User: Which surface of the target does this nanobody cover? The target is the polymerase nucleotidyl transferase domain-containing protein of a Flavobacteriales bacterium, possibly just one domain of it.

Target: MGSLADILAALRRERARLFDQYGLKSMAVFGSATRDDFRPESDVDIMVEFEPGADFDYFDLLLDLQKIVQREVDLVMRTAVKPHYMEFIQKDLKYV

Starting nanobody: EVQLVESGGGLVQAGGSLRLSCVASGITRRLNSMAWYRQPPGNERDWVATIIGSYTFYADSVKGRFTVSRDNAKNTLYLQMNSLEPEDTATYYCWDDYSEIWGQGTLVTVSS

Backbone model:
């Protein structure tokens, strides 16, 4: 099971817990998972933004997400992405 | 703390290929967006390529010739450089936007 719909459903089932536990402001799937060339072995690209002052543990969130989606996750923090790249990435974001 | 170490540079003839590597260590699982820059002799550092998740972006001068990629299991960023030209001669640096850390650089010399 590796479709975008399945990935989003799994993440959405866990949304309330993830947002509360990690202090998330937003979470979205993007990249190859949103395109026709997505393969079962492909990493899932996930972009997150944190509430101000969140006690963030990147490694714990990464492992948690990998268990939920059953594959490698490429976890990107929105604040590390320069604005002009967001113009291109924003079109592909599928919010959880 | 994050450290970035580039390798793979060397002397190559025009038209040739090289693959550069950048190994990240320290807080290694905190990769966000990574980039390659280059500094030609006597000039400023110029942006070459950026990778964000599965997205890749390239400077016009290298499009179609260079490919950036990443192996998360090895915490390694790659730059495959094909169809090299003398104008590609530079010290190549990797950069991590999150930690704002540069590597030490690896020299690429392309002879005509």
């Amino acid at each position: 099971m590796g479709s975008l719909a399945d990935i989003l459903a799994a993440l959405r089932r866990e949304r309330a817990r993830l947002f509360d536990q990690y202090g998330l402001k937003s979470m979205a799937v993007f990249g190859s998972a949103t395109r026709d060339d997505f393969r079962p072995e492909s990493d899932v690209d996930i972009m997150v933004e944190f509430e101000p002052g969140a006690d963030f543990d990147y490694f714990d969130l990464l492992l948690d997400l990998q268990k939920i989606v059953q594959r490698e996750v490429d976890l990107v923090m929105r604040t590390a992405v320069k604005p002009h790249y967001m113009e291109f990435i924003q079109k592909d974001l599928k919010y959880v | 703390e994050v450290q970035l170490v580039e390798s793979g540079g060397g002397l190559v003839q025009a038209g040739g290929s090289l693959r550069l590597s950048c190994v990240a260590s320290g807080i290694t699982r905190r990769l966000n967006s990574m980039a390659w820059y280059r500094q030609p002799p006597g000039n400023e550092r110029d942006w070459v390529a950026t990778i964000i998740g599965s997205y890749t972006f390239y400077a016009d001068s290298v499009k179609g010739r260079f490919t950036v990629s990443r192996d998360n299991a090895k915490n390694t960023l790659y730059l495959q450089m094909n169809s090299l030209e003398p104008e590609d001669t530079a010290t190549y640096y990797c950069w991590d936007d999150y930690s704002e850390i540069w590597g030490q650089g690896t020299l690429v010399t392309v002879s005509s």

Expert: It covers the target strand around Asp74 to Met77 and its surroundings, with Tyr58 to one side and Phe30, Asp45, Tyr85 and Ile89 to the other. Numbering is sequential along each chain, not by an antibody scheme. All structures, and all gains or losses in binding, are computed rather than measured. Each mutant is compared with the incumbent, the best design so far.

User: What do Arg29→Ile and Tyr55→His do to the nanobody?

Expert: In CDR1, Arg29 lies against target Tyr58 and Phe59, its backbone hydrogen-bonding to Tyr58. In CDR2, Tyr55 packs against target Phe30, Gly31, Ile89 and Asp92, and hydrogen-bonds to that aspartate. The mutant ranks far lower, with no reliable binding pose. Histidine may fill the tyrosine's site poorly, though either mutation could be responsible.

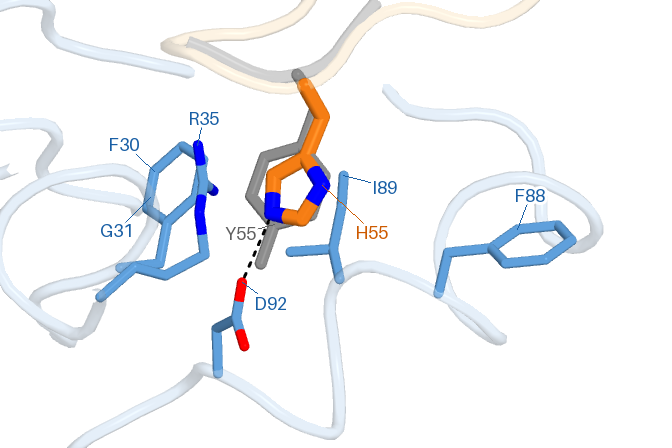
Tyr55→His near target Phe30, Ile89 and Asp92, with the old side chain gray, the new one orange and target residues blue. These views use one predicted model apiece and draw its polar contacts as dashes; the text counts only contacts that most of the models share.

User: And Ser54→Lys with Tyr98→Gly?

Expert: Ser54 hydrogen-bonds to target Asp45 and the Ser32 backbone, while Tyr98, in CDR3, rests on target Met77 and Ala80. The predicted effect is negative, and the pose is uncertain. Lysine is probably too long for serine's close bonds, and glycine gives up the ring's packing.

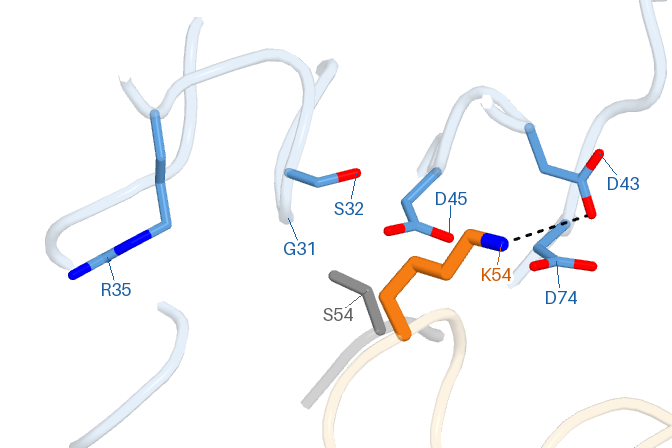
Ser54→Lys near target Ser32 and Asp45.

User: What about Leu31→Val and Ile52→Trp?

Expert: Leu31 has no lasting target contact, whereas Ile52 sits among target Val76, Val81, Tyr85 and Ile89. This is a far poorer predicted binder, lacking a dependable pose. Tryptophan may overfill that hydrophobic patch.

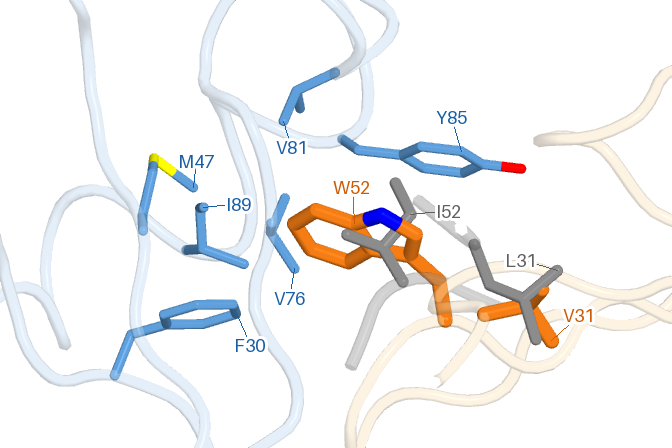
Ile52→Trp and Leu31→Val, with target Val76, Val81, Tyr85 and Ile89.

User: Suppose it is Ile52→Ser, with Arg29→Tyr?

Expert: These replace the isoleucine on that patch and the arginine beside target Tyr58. The pair is computed to be strongly unfavorable, with no trustworthy pose. A small polar serine would leave the patch poorly covered.

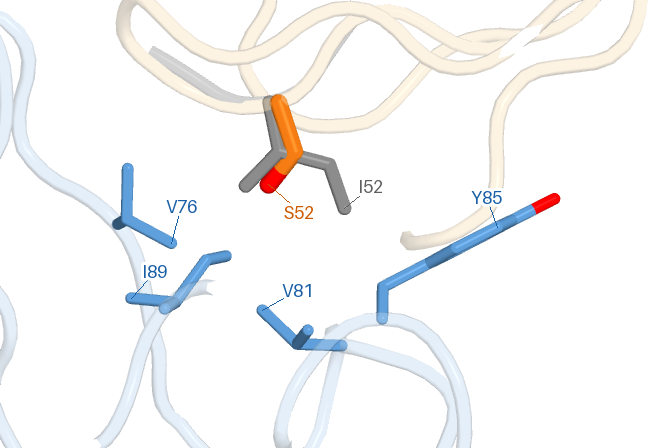
Ile52→Ser near target Val76, Val81, Tyr85 and Ile89.

User: How do Asn32→Ile, Gly53→Thr and Asp97→Tyr fare?

Expert: Asn32 touches target Met77 and bonds to its backbone. Gly53 grazes target Phe30, Asp45, Asp74 and Val76, and Asp97 grazes Ala80 and Lys82. The mutant ranks about level, so the starting design stays. Ile32 packs against target Asp74 and Leu75, and Thr53 against Phe30 and Asp45, while Tyr97 makes little contact. Binder Arg30 trades target Tyr58 for a salt bridge to Asp43, and binder Ser54 loses some hydrogen bonding, so gains and losses may cancel.

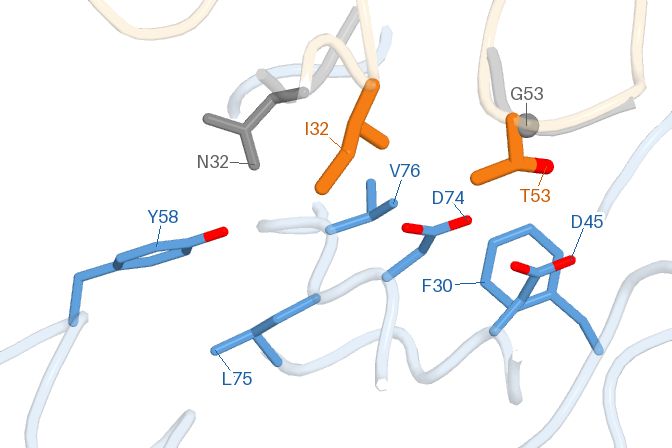
Asn32→Ile and Gly53→Thr near target Phe30, Asp45, Asp74 and Leu75, with the old binder laid onto the new pose.

User: What follows from Arg30→Gly and Phe57→Ser?

Expert: Arg30 leans on target Tyr58, and Phe57 on target Tyr85 and Phe88. The mutant ranks lower and cannot be placed with confidence. Both mutations remove packing against aromatic rings, a plausible cost.

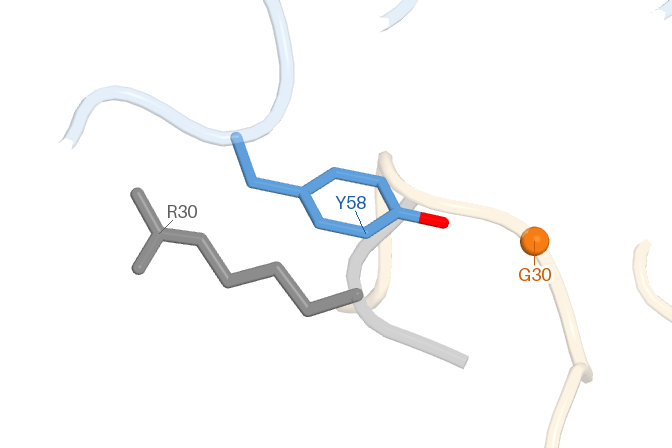
Arg30→Gly near target Tyr58, with the mutant laid onto the earlier pose.

User: And Arg30→Gln with Asn32→Thr?

Expert: Arg30's partner is target Tyr58, and Asn32's is Met77. The predicted effect is strongly positive, making this the incumbent. Gln30 packs against target Tyr58 and Leu62 and hydrogen-bonds to Tyr58 and the backbone of Val73 and Leu75. Thr32 lies against target Asp74 and Leu75, also bonding to the Leu75 backbone. Neutral polar groups seem to suit this strand's exposed backbone, outweighing a lost bond from binder Asn72 to target Asp43, but the credit cannot be divided.

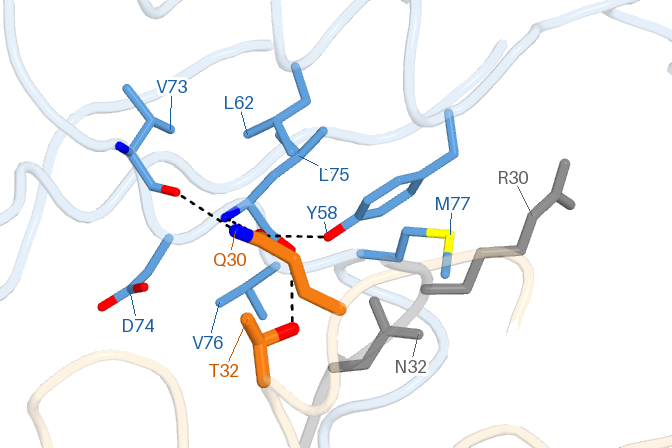
Arg30→Gln and Asn32→Thr near target Tyr58, Leu62, Val73, Asp74 and Leu75.

User: What about Ser33→Phe, Ile52→Phe and Gly53→Arg?

Expert: Ser33 bonds to the backbone of target Ala80, Ile52 covers the hydrophobic patch, and Gly53 skims target Asp45, Asp74 and Val76. The mutant ranks far lower, without a credible pose. Every replacement is larger, so crowding is likely.

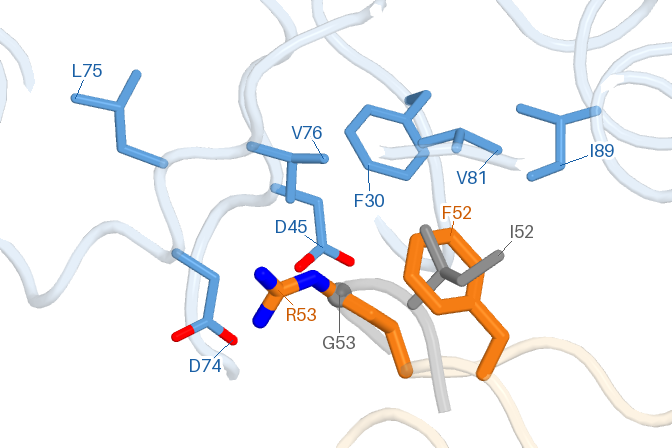
Ile52→Phe and Gly53→Arg near target Asp45, Asp74, Val76 and Ile89.

User: How about Thr28→Ser and Gln30→Met?

Expert: Thr28 only brushes target Tyr58 and Phe59, while Gln30 links Tyr58 to the strand. The result is a much poorer predicted binder. Met30 still packs against target Tyr58 and Leu62 but loses the hydrogen bonds. Ser28 gains contact with target Phe59, and binder Trp47 bonds to Tyr85, so the missing amide is the likelier cause.

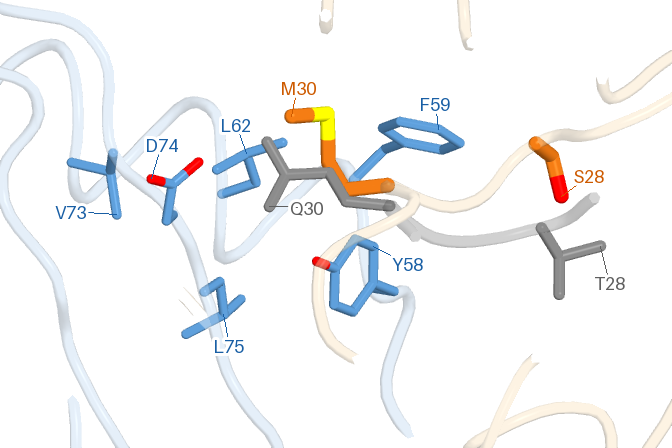
Gln30→Met and Thr28→Ser near target Tyr58, Phe59, Val73 and Leu75.

User: And Ser33→Asp with Tyr55→Asn?

Expert: Ser33 bonds to target Ala80, and Tyr55 spans Phe30, Ile89 and Asp92. The combination is computed to be unfavorable. Both new residues make only glancing contact, and those hydrogen bonds vanish. Asparagine is probably too short and aspartate ill suited to nonpolar neighbors, despite a new salt bridge from binder Asp97 to target Lys82.

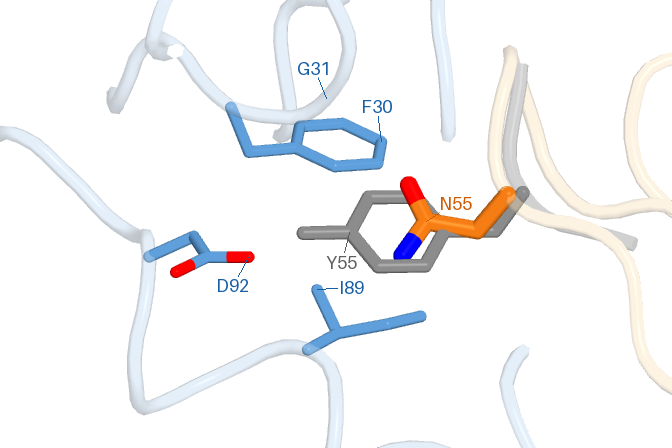
Tyr55→Asn near target Phe30, Gly31, Ile89 and Asp92.

User: What do Thr28→Gln and Arg29→Phe change?

Expert: Thr28 lies loosely by target Tyr58 and Phe59, and Arg29 packs against Tyr58. The predicted effect is roughly neutral, and the incumbent stands. Gln28 stays peripheral, while Phe29 touches target Tyr58 and Met77. Binder Tyr98 gains a backbone bond to target Met77 as binder Ser33 loses its bond to Ala80, perhaps an even exchange.

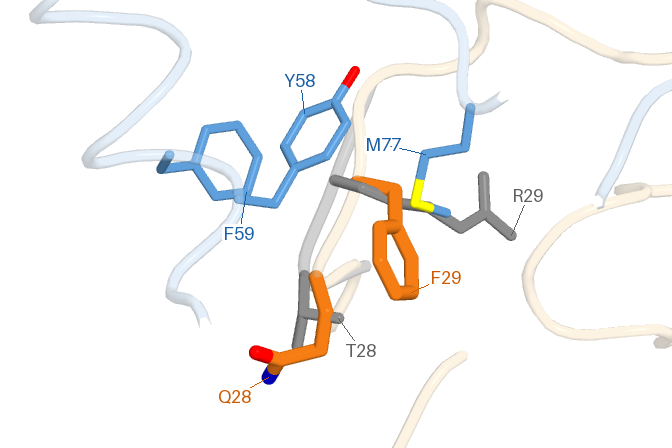
Arg29→Phe and Thr28→Gln near target Tyr58, Phe59 and Met77.

User: What of Gly53→Leu, Ser54→Gln and Tyr55→Trp?

Expert: Gly53 and Ser54 face target Asp45, and Tyr55 lies over Phe30 and Ile89. The predicted effect is strongly negative, and no reliable pose emerges. This closely fitted turn probably cannot take so much added bulk.

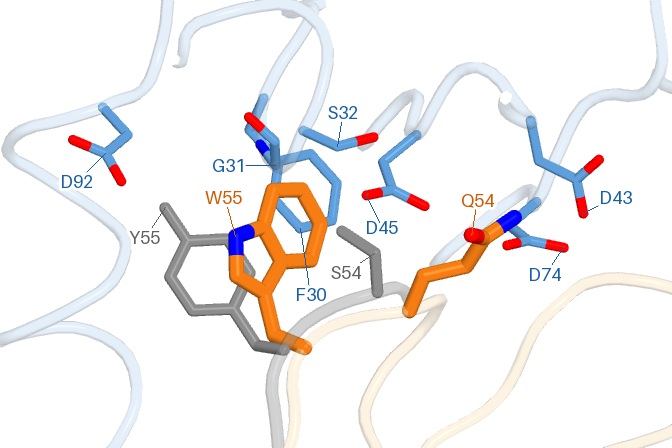
Tyr55→Trp and Ser54→Gln near target Phe30, Ser32, Asp45 and Asp92, with the mutant laid onto the earlier pose.

User: And Thr32→Arg with Asp97→Thr?

Expert: Thr32 holds the target strand at Asp74 and Leu75, while Asp97 hardly reaches Ala80 and Lys82. This mutant ranks far lower, its pose unresolved. Arginine may be too long to sit where threonine does.

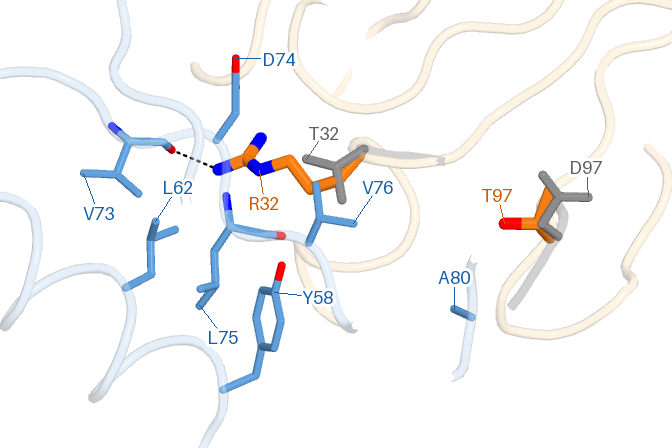
Thr32→Arg and Asp97→Thr, with target Asp74, Leu75 and Ala80.

User: What about Gly53→Ala and Asp97→Met?

Expert: Both old residues make faint contact, Gly53 around target Asp45 and Asp97 around Lys82. The mutant is a better predicted binder and becomes the incumbent. Ala53 packs against target Phe30 and Asp45, and Met97 against Ala80, Val81, Lys82 and Tyr85. Target Lys82 also gains packing from binder Trp95 and a salt bridge from binder Glu100, though binder Ser33 loses its bond to Ala80. Filling gaps with nonpolar groups probably helps.

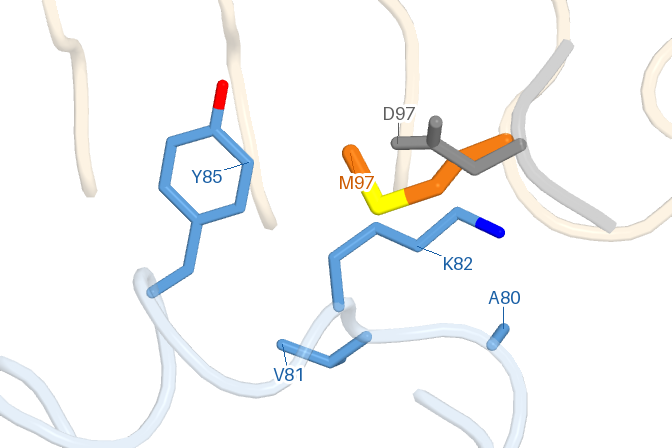
Asp97→Met near target Ala80, Val81, Lys82 and Tyr85.

User: How do Arg29→His, Ser33→Thr and Tyr98→Met compare?

Expert: Arg29 rests on target Tyr58, Ser33 now only skims Val76, Ala80 and Val81, and Tyr98 covers Met77 and Ala80. The set is computed to be favorable and is carried forward. His29 keeps target Tyr58, Thr33 packs against Val76, and Met98 bridges Tyr58 and Met77. The fit may be closer overall, although binder Met97 now packs only against target Tyr85.

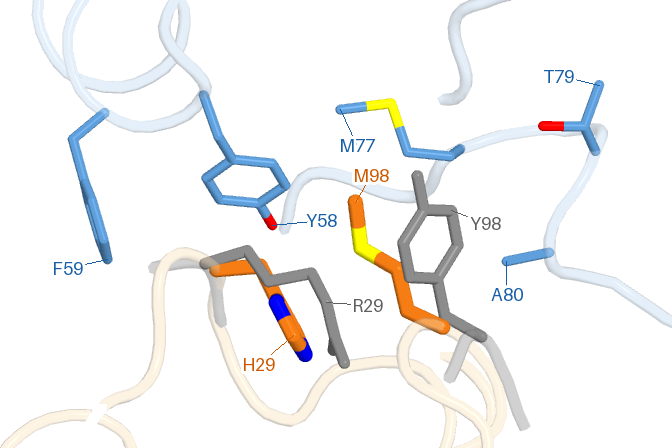
Tyr98→Met and Arg29→His near target Tyr58, Met77 and Ala80.

User: And Thr50→Leu, Ser54→Glu and Tyr55→Lys?

Expert: Thr50 packs against and bonds to target Tyr85, Ser54 bonds to Ser32, Arg35 and Asp45, and Tyr55 to Asp92. The outcome is a far poorer predicted binder with no convincing pose. Glutamate may repel target Asp45, and lysine lacks the ring that covers Phe30.

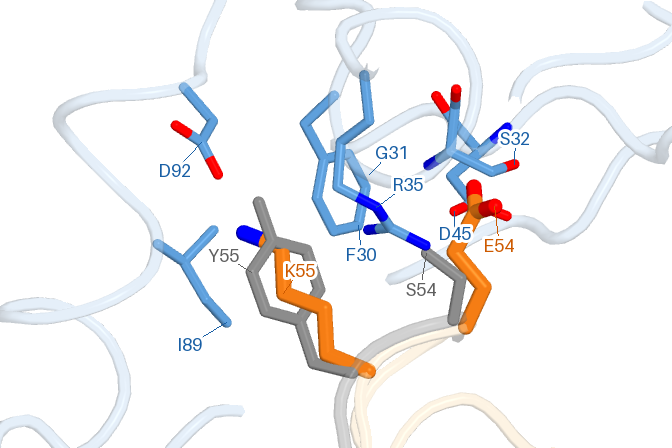
Tyr55→Lys and Ser54→Glu near target Phe30, Arg35, Asp45 and Asp92, with the mutant laid onto the earlier pose.

User: What happens with Thr50→Met and Met97→Phe?

Expert: Both old residues touch target Tyr85. The mutant ranks lower. Met50 keeps the packing but not the hydrogen bond, and Phe97 shifts to target Lys82, so a looser hold on Tyr85 may be the cause.

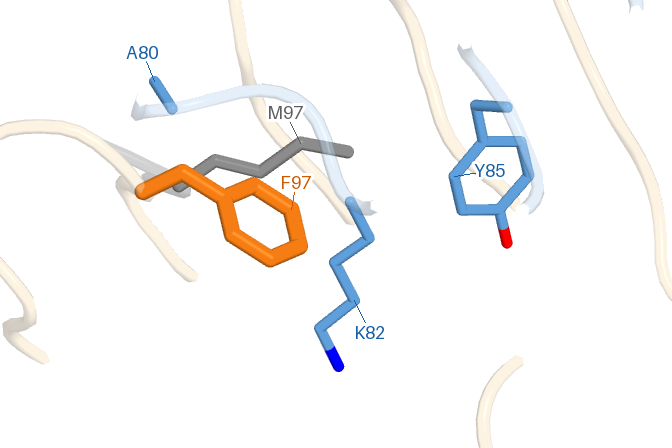
Met97→Phe near target Ala80, Lys82 and Tyr85.

User: And Thr32→Lys with Tyr55→His?

Expert: Thr32 bonds to the backbone of target Leu75, and Tyr55 reaches from Phe30 to Asp92. The pair is computed to be highly unfavorable. Lys32 forms a salt bridge with target Asp74 but abandons Leu75, and binder Asn72 loses its bond to Asp74. His55 still bonds to target Asp92 but covers less surface. Charge pairing apparently cannot make up for the lost fit.

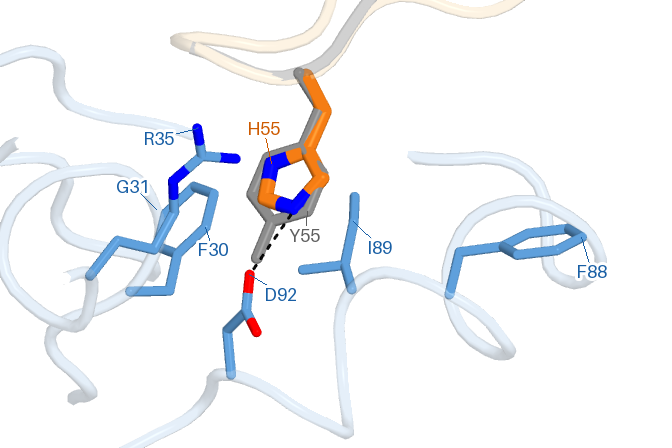
Tyr55→His near target Phe30, Gly31, Ile89 and Asp92.

User: What about Thr33→Ser and Phe57→Gly?

Expert: Thr33 sits against target Val76, and Phe57 against Tyr85 and Phe88. The predicted effect is negative. Ser33 scarcely reaches the target and Gly57 has no stable contact, so lost nonpolar packing is the likely reason.

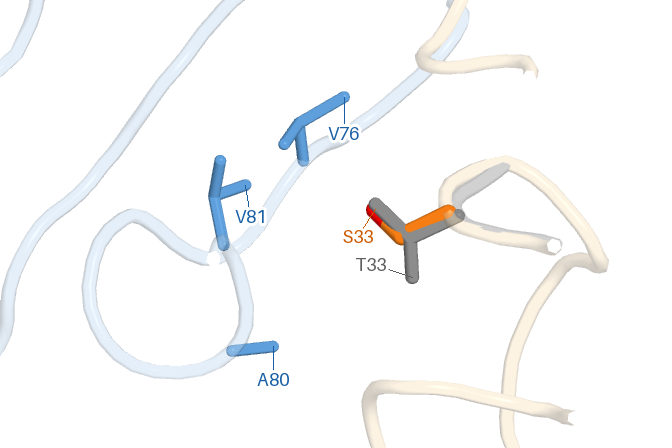
Thr33→Ser near target Val76, Ala80 and Val81.

User: Which design is best overall, and what does this target want?

Expert: The incumbent carrying Arg29→His, Arg30→Gln, Asn32→Thr, Ser33→Thr, Gly53→Ala, Asp97→Met and Tyr98→Met ranks far higher than the start, with a confidently modelled interface.

Final nanobody: EVQLVESGGGLVQAGGSLRLSCVASGITHQLTTMAWYRQPPGNERDWVATIIASYTFYADSVKGRFTVSRDNAKNTLYLQMNSLEPEDTATYYCWDMMSEIWGQGTLVTVSS

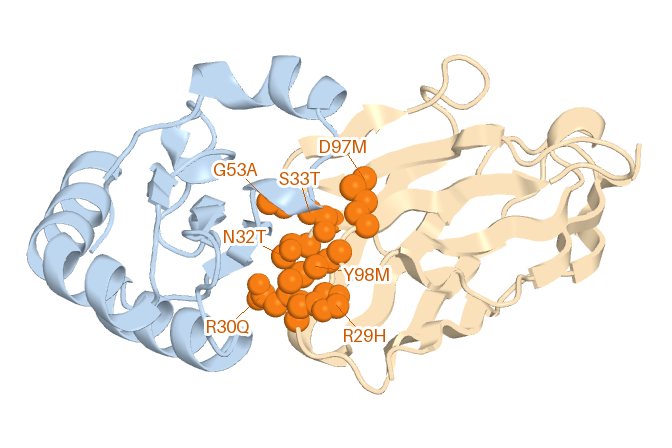
The final complex, target pale blue and binder pale orange, with side chains that differ from the start as orange spheres.

Because the mutations came in groups, individual roles are inferred. In CDR1, the predictions favor neutral hydrogen bonders, Gln30 and Thr32, against the backbone at target Val73 and Leu75, with Thr33 covering Val76. In CDR2, they favor Ile52 on the hydrophobic patch, small Ala53 and Ser54 by target Asp45, Tyr55 between Phe30 and Asp92, and Thr50 and Phe57 on Tyr85. In CDR3, methionines at 97 and 98 appear to suit target Tyr85, Tyr58 and Met77, while binder positions 28 and 29 seem more permissive.

The predictions argue against long positive side chains at binder position 32, bulk at 53 and 54, resizing Ile52, replacing Tyr55, and removing Gln30's amide or Phe57's ring.